# Shaping a minibinder against a DUF3592 protein

A phenylalanine on a β-strand lies at the heart of this site, with valines and a tyrosine beside it and arginine-bearing loops on its flanks. The target is a DUF3592 domain-containing protein from Burkholderiales, possibly just one domain of it, and the binder is a helical miniprotein of 88 residues.

Target sequence: MCLTVGASLVPLFVKPATTPCAYFSTPVRFIRIDSVPVESRRKTYRFPVVEYSYTVSGKQYTSKRMFCRDSNTVSVDWSKVERFFDDARGGTVVVAWVRPSSPESACISPDIEFSYSVMSNTSTQCRAN

Starting binder: MDELSEEIIEMAKEEGDDDLLDLQTMALAALDYGMVKEEQEKNAEKIKELLKKDMDIAKEVVKKYPNKSVDQKAGILIKIALEKVKNQ

The predicted pose of the binder on its target:
Amino acid sequence: MCLTVGASLVPLFVKPATTPCAYFSTPVRFIRIDSVPVESRRKTYRFPVVEYSYTVSGKQYTSKRMFCRDSNTVSVDWSKVERFFDDARGGTVVVAWVRPSSPESACISPDIEFSYSVMSNTSTQCRAN
Amino acid sequence: MDELSEEIIEMAKEEGDDDLLDLQTMALAALDYGMVKEEQEKNAEKIKELLKKDMDIAKEVVKKYPNKSVDQKAGILIKIALEKVKNQ
């Protein structure tokens, strides 16, 4: 009886693979993709602006956050941001990262320098940090 | 000595004041446009209120980090302001 290939054996083989996710990925739908000038007395700075929606456990949320981590700076590498804007406007499915305890506060870039990930199949990804 | 030194000092003070205004502008914009982490975003209105009323924090950042860019100073300023807001 074993039913050996049954459910009881499968859990044993998968057991070591489970690690708690600090963040999981979810595809987003962009509501706004823009850049805005911010003028000071000596120069004009440029800030990226995004707004996107996503779904967690059947509930829809929106977020405007670009960074998941504090980088001790408020600037971005505009060559990377412009590639991201081109991809997003061109229909590439970008993912945001969501902390399970704060589903309303998703973010795009898990790294200190701006980066983004795209949905490469339909699977949700998991990051431990 | 004195005239060149005085002119240089005046230019540095004026340039320092413009850097201070640039720093405040960048910090307020970052809070408005979501260029900050989750806890800073949750406290953004309190942080903005503090920064508008208290320029001493920004002055200290300019003095302490003369070699950092205004973008880096803005990030540091927001972190310091968050800690002050949390300690109220």

The structures, and every verdict on whether an edit strengthens, weakens or preserves binding, come from computation rather than measurement.

The binder's second helix lies across that phenylalanine, target F47, while the following loop and the third and fifth helices meet the surrounding surface. Each candidate makes one edit to the current lead, the best binder so far, beginning with the starting design.

## The polar rim

The predicted effect of D71E on binding, judged against the current lead, is a reduction. In the fifth helix, binder D71 shares a backbone hydrogen bond with target V74, and both touches and hydrogen-bonds to target S75. Glutamate's extra methylene may overshoot this arrangement, but the variant cannot be placed reliably.

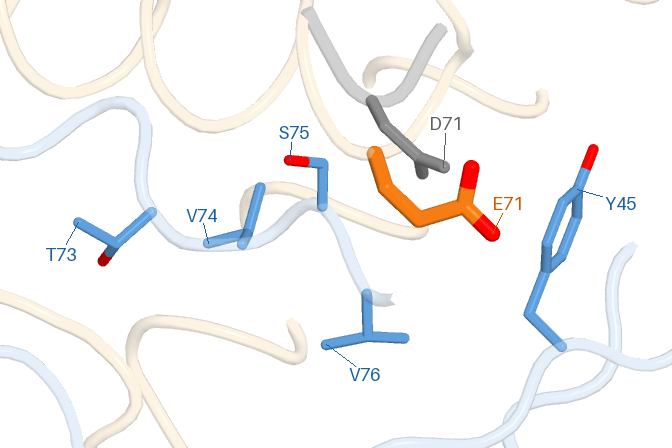
D71E, with the old side chain gray, the new one orange, and target residues including V74 and S75 blue. Only one of the repeated predictions is pictured each time, with dashes for its possible hydrogen bonds; the discussion ignores those that don't recur across predictions.

The E38K variant's affinity is estimated to be lower than the current lead's. Binder E38, in the third helix, forms a salt bridge with target R99 and rests against target S105. Lysine's position is uncertain, though reversing the charge probably turns attraction into repulsion.

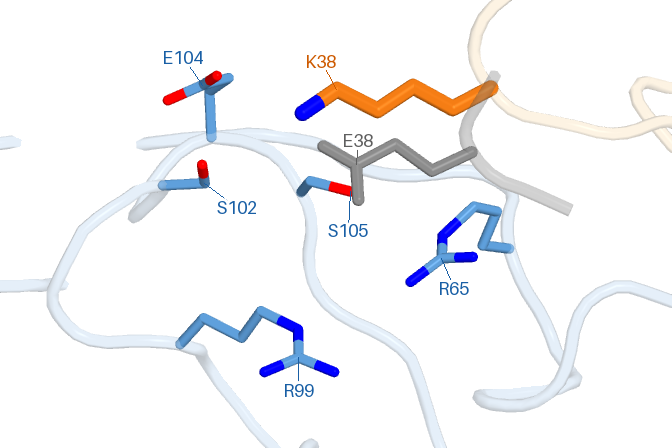
E38K beside target R65, R99, S102 and S105.

After E38D, the modelled interface is plausibly less stable. Aspartate keeps the charge that pairs with target R99, but on a shorter arm. No dependable structure emerges, so the idea that this position needs reach as well as charge remains an inference.

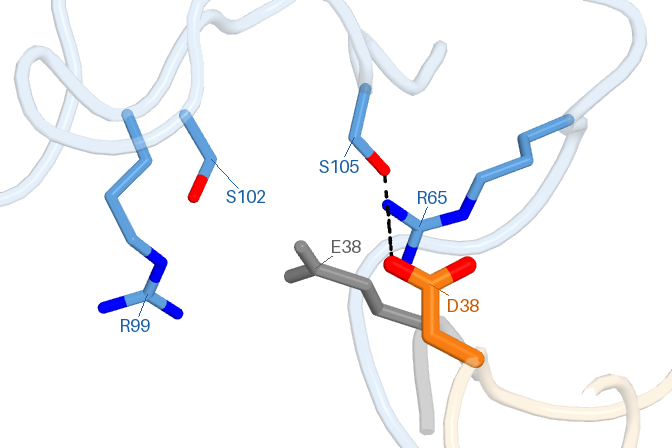
E38D with target R99 and S105 among its neighbours.

Should D18W be adopted, the target is expected to be held more weakly. In the second helix, binder D18 pairs with target R41 and lies against target R42. Tryptophan's contacts are unresolved, but it cannot supply the negative charge that suits these arginines.

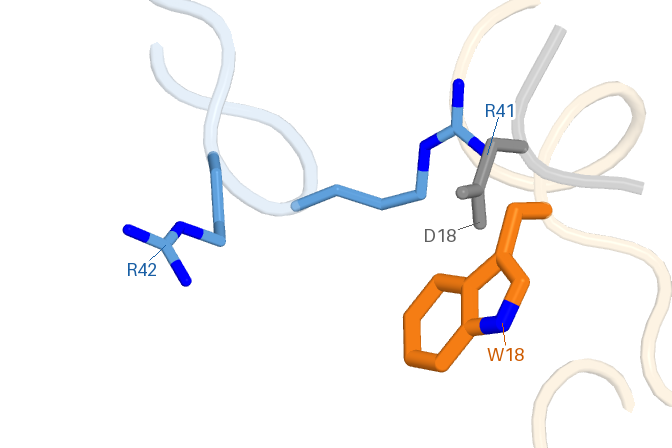
D18W next to target R41 and R42.

## The connecting loop and third helix

The computed effect of V36Y on binding is about neutral. Binder V36, in the loop, only grazes target R65 and F67, whereas tyrosine settles against target V74. The added contact brings no clear advantage, so valine stays.

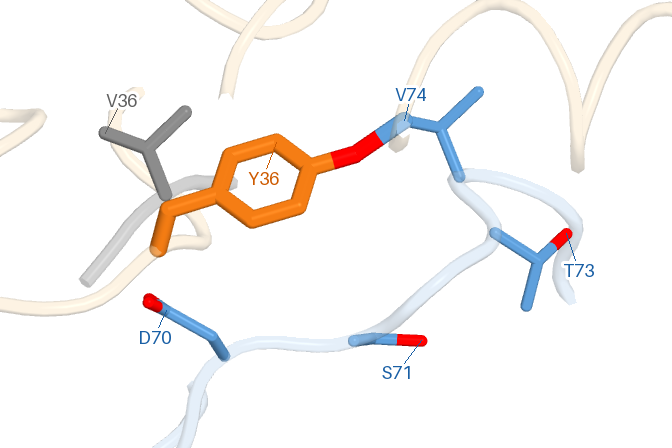
V36Y near target D70, S71, T73 and V74.

The E41Y variant's affinity is estimated to be far higher than the current lead's. Binder E41, in the third helix, lies against target R65 and forms a salt bridge with it. Tyrosine gives up that charge pair, packs against target K64, R65 and S105, and hydrogen-bonds to the K64 backbone. Binder V36 also gains a backbone hydrogen bond to target R65.

A broad ring with a polar tip seems to suit these long side chains, outweighing contacts lost elsewhere with target S40 and V74. E41Y is carried forward.

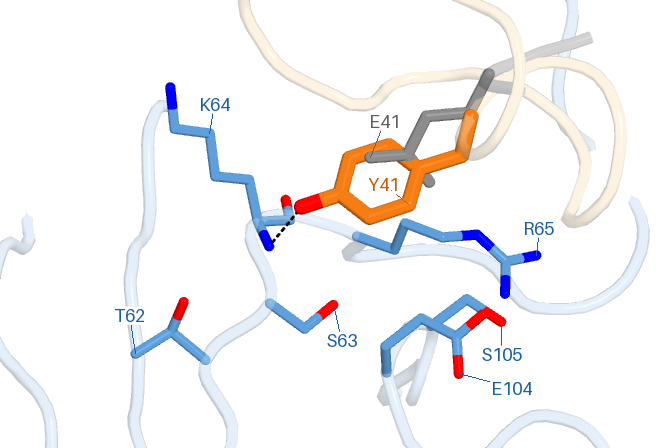
E41Y alongside target K64, R65 and S105.

With V36K, the interface is predicted to be far less stable. The backbone hydrogen bond from binder V36 to target R65 disappears, and lysine merely brushes target R65, F67, D70 and V74. Target S105 also loses its hydrogen bond with binder E38 and its packing with binder Y41, suggesting that the disturbance spreads into the third helix.

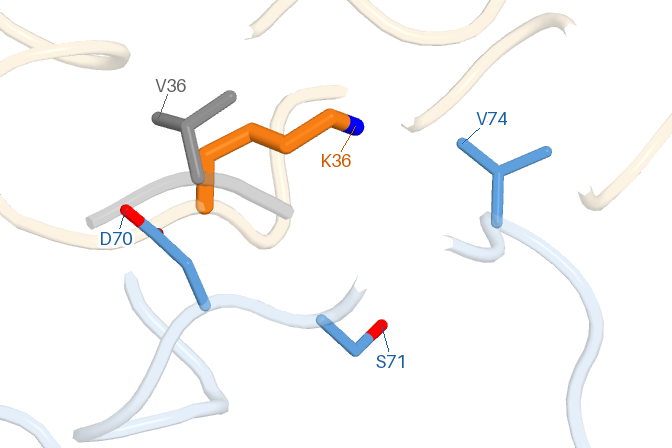
V36K near target D70, S71 and V74.

Should V36G be adopted, a much weaker hold on the target is expected. The same links to target R65 and S105 vanish, along with binder K42's hydrogen bond to target S102. Since tyrosine is tolerated in the starting design, a bulky, uncharged side chain may help set the loop's shape.

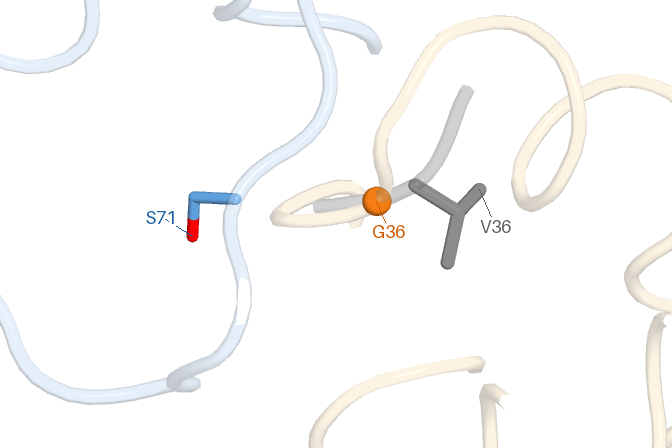
V36G shown with target S71.

## Across the target's strands

The predicted effect of A29I on binding is a large reduction. At this second-helix position, alanine and isoleucine both contact target V38 and F47, while elsewhere binder L21 loses target R41. The contacts explain little here, although extra bulk may prop the helix away from the strands.

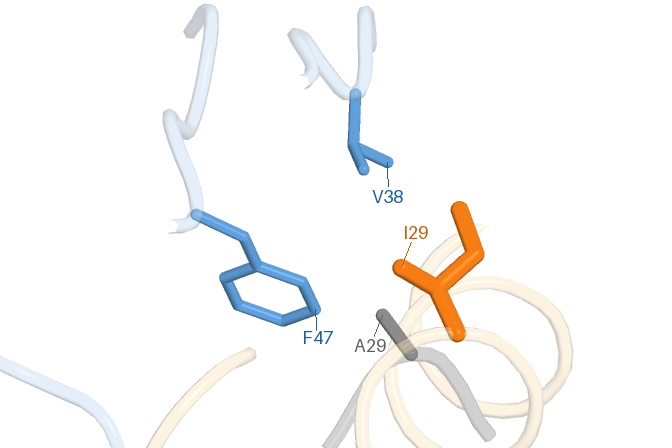
A29I facing target V38 and F47.

The V70P variant's affinity is estimated to be close to the current lead's. Binder V70, in the fifth helix, rests on target Y45, which proline scarcely reaches. That contact appears to contribute little, and the lead is unchanged.

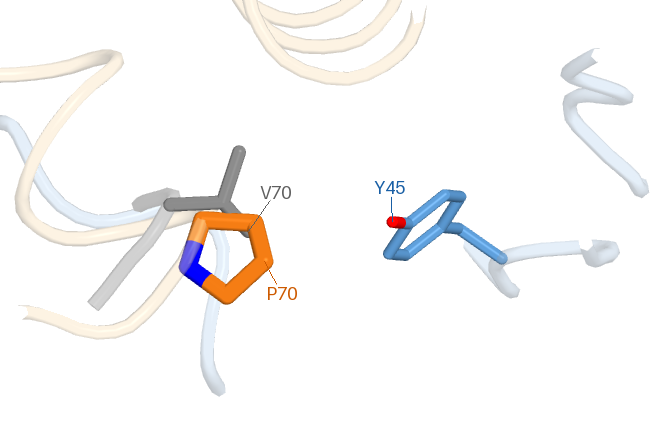
V70P beside target Y45.

After T25I, the modelled interface is plausibly more stable. Binder T25, in the second helix, only skims target V38 and E39, whereas isoleucine fits against target V38, S40 and F47. Exchanging a hydroxyl for a larger hydrocarbon group probably covers this mostly nonpolar patch better, even though binder A29, Y33 and V70 each give up some packing. T25I joins E41Y in the current lead.

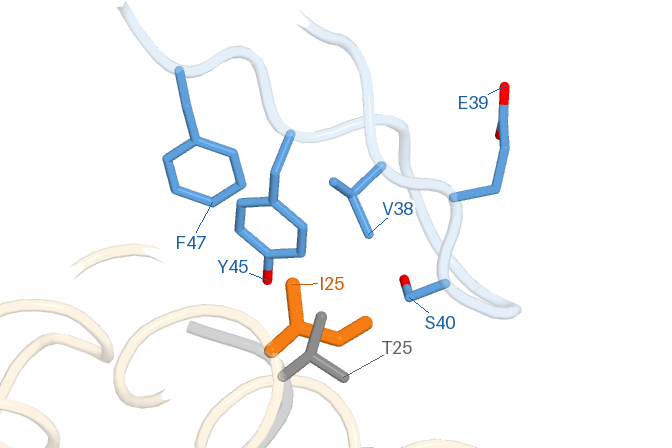
T25I among target V38, S40, Y45 and F47.

Should D22L be adopted, the target is predicted to be held far more weakly. Binder D22, a helical turn from I25, hydrogen-bonds to target S40 and Y45 and forms a salt bridge with target R42. Leucine still touches that serine and tyrosine but makes none of these bonds. The useful nonpolar patch apparently ends before this position.

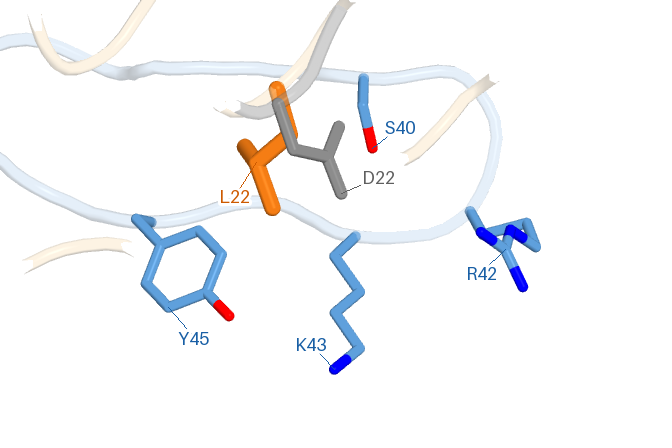
D22L with target S40, R42 and Y45.

The computed effect of I25S, judged against the current lead, is a large loss of binding. Isoleucine's packing with target V38, S40 and F47 gives way to glancing contact with target V38 and E39, and binder D22 loses its hold on target Y45. Like threonine, serine seems too small and polar here.

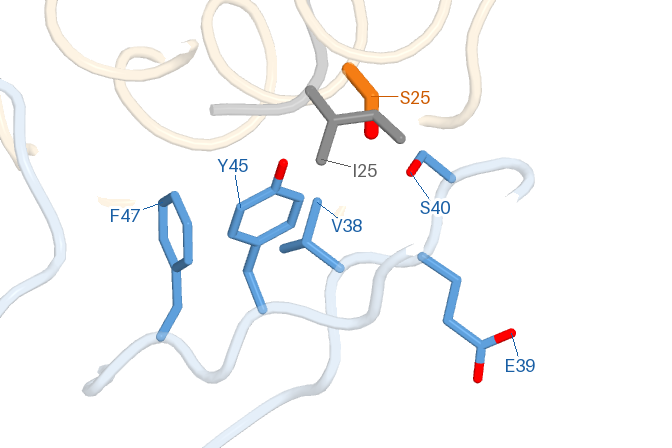
I25S opposite target V38, E39, S40 and F47.

The M35R variant's estimated affinity is about that of the current lead. In the binder's loop, methionine sits against target P48, while arginine lies on target F47 and hydrogen-bonds to the backbone of target V74. Gains and losses here and elsewhere appear to cancel, and methionine remains.

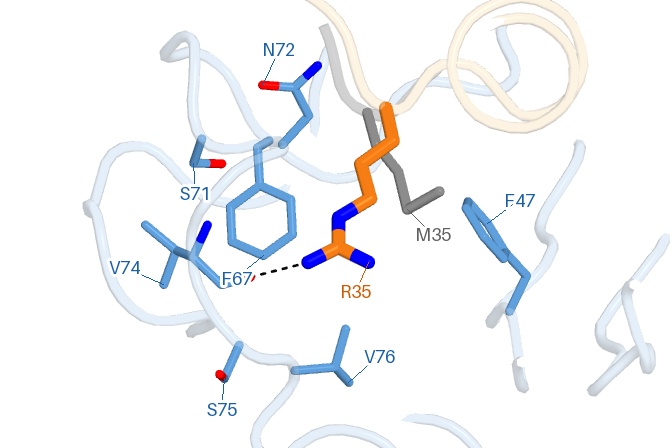
M35R amid target F47, F67 and V74.

With A29G, the interface is predicted to be more stable. Alanine presses on target F47, which glycine hardly meets, so any benefit is probably indirect. Binder I25 now reaches target Y45, binder Y33 regains target V36, and binder M35 adds a backbone hydrogen bond to target R69. Other hydrogen bonds go, including that from binder Y41 to target K64.

Glycine usually costs a helix some stability, but together with A29I this result suggests that less bulk lets the neighbours settle closer. A29G is carried forward.

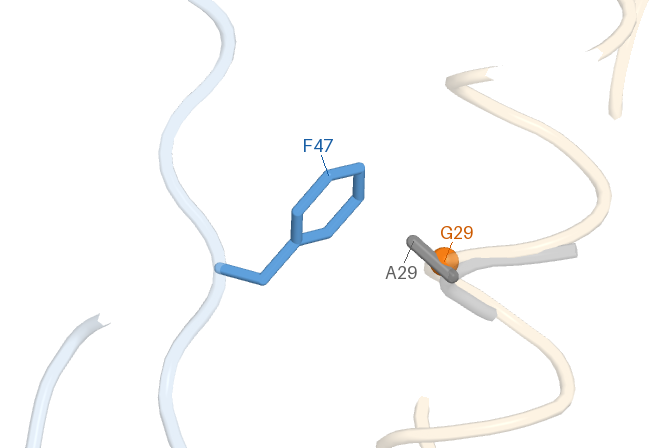
A29G over target F47.

## Along the target's long loop

Should G34Y be adopted, the expected hold on the target weakens. Binder G34, in the connecting loop, makes backbone-to-backbone hydrogen bonds with target M66 and F67. Tyrosine trades them for packing with target F47, P48, M66, F67, V74 and V76, and binder M35 loses its bond to target R69. Glycine may permit a backbone shape worth more than the added surface.

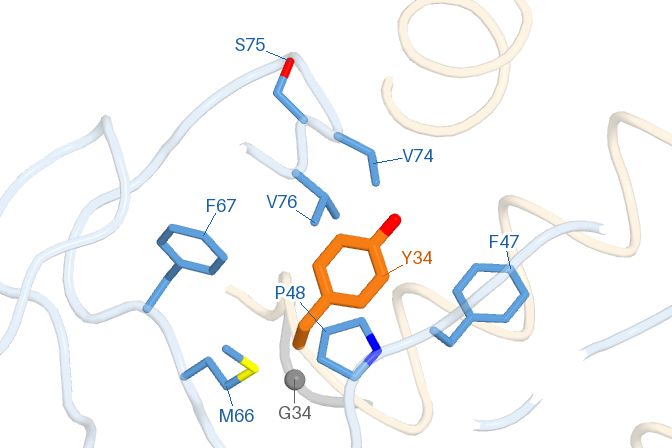
G34Y surrounded by target F47, P48, M66, F67 and V74.

The predicted effect of G75V on binding is a reduction. Binder G75, in the fifth helix, lightly brushes target N72 and V74, while valine presses against target N72 and T73. Some hydrogen bonds return elsewhere, but binder Q40 loses its bond to target N72 and binder K37 loses contact with target S71. Valine may crowd this loop.

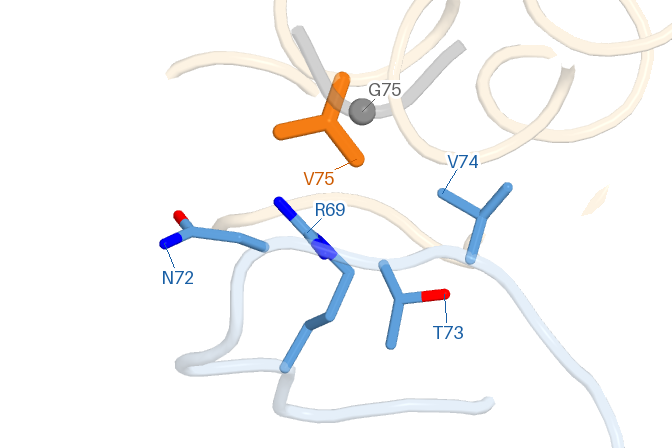
G75V beside target R69, N72, T73 and V74.

## The interface as a whole

The best design combines E41Y, T25I and A29G. It is predicted to bind far better than the start, and its interface is modelled with confidence.

Final binder: MDELSEEIIEMAKEEGDDDLLDLQIMALGALDYGMVKEEQYKNAEKIKELLKKDMDIAKEVVKKYPNKSVDQKAGILIKIALEKVKNQ

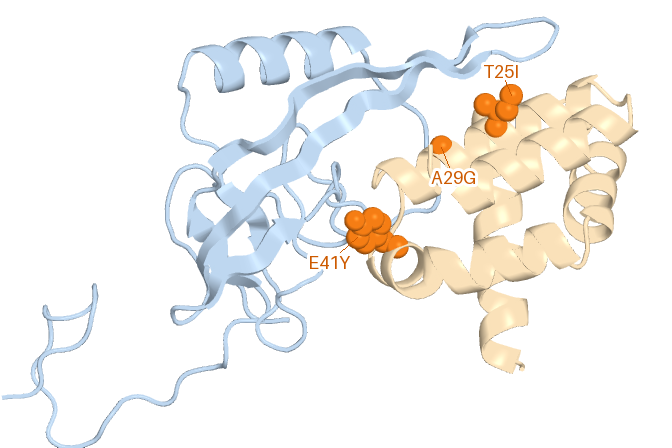
The final complex, with the target pale blue, the binder pale orange, and the side chains changed by T25I, A29G and E41Y as orange spheres.

The predictions favor a nonpolar centre over target F47, supplied by binder I25, M26, Y33 and M35, although position 35 also accepts arginine. Size matters position by position: the binder does best with a substantial hydrophobic side chain at 25, none at 29, and tyrosine at 41 against target R65.

Around that centre, they favor aspartates at binder positions 18 and 22 for target R41 and R42, glutamate at 38 for target R99, and aspartate at 71 beside target S75. Near the target's long loop, they favor keeping binder G34, V36 and G75. The changes to avoid are removing those acids, altering their length at 38 or 71, placing a small polar residue at 25, putting lysine or glycine at 36, and adding bulk at 29, 34 or 75.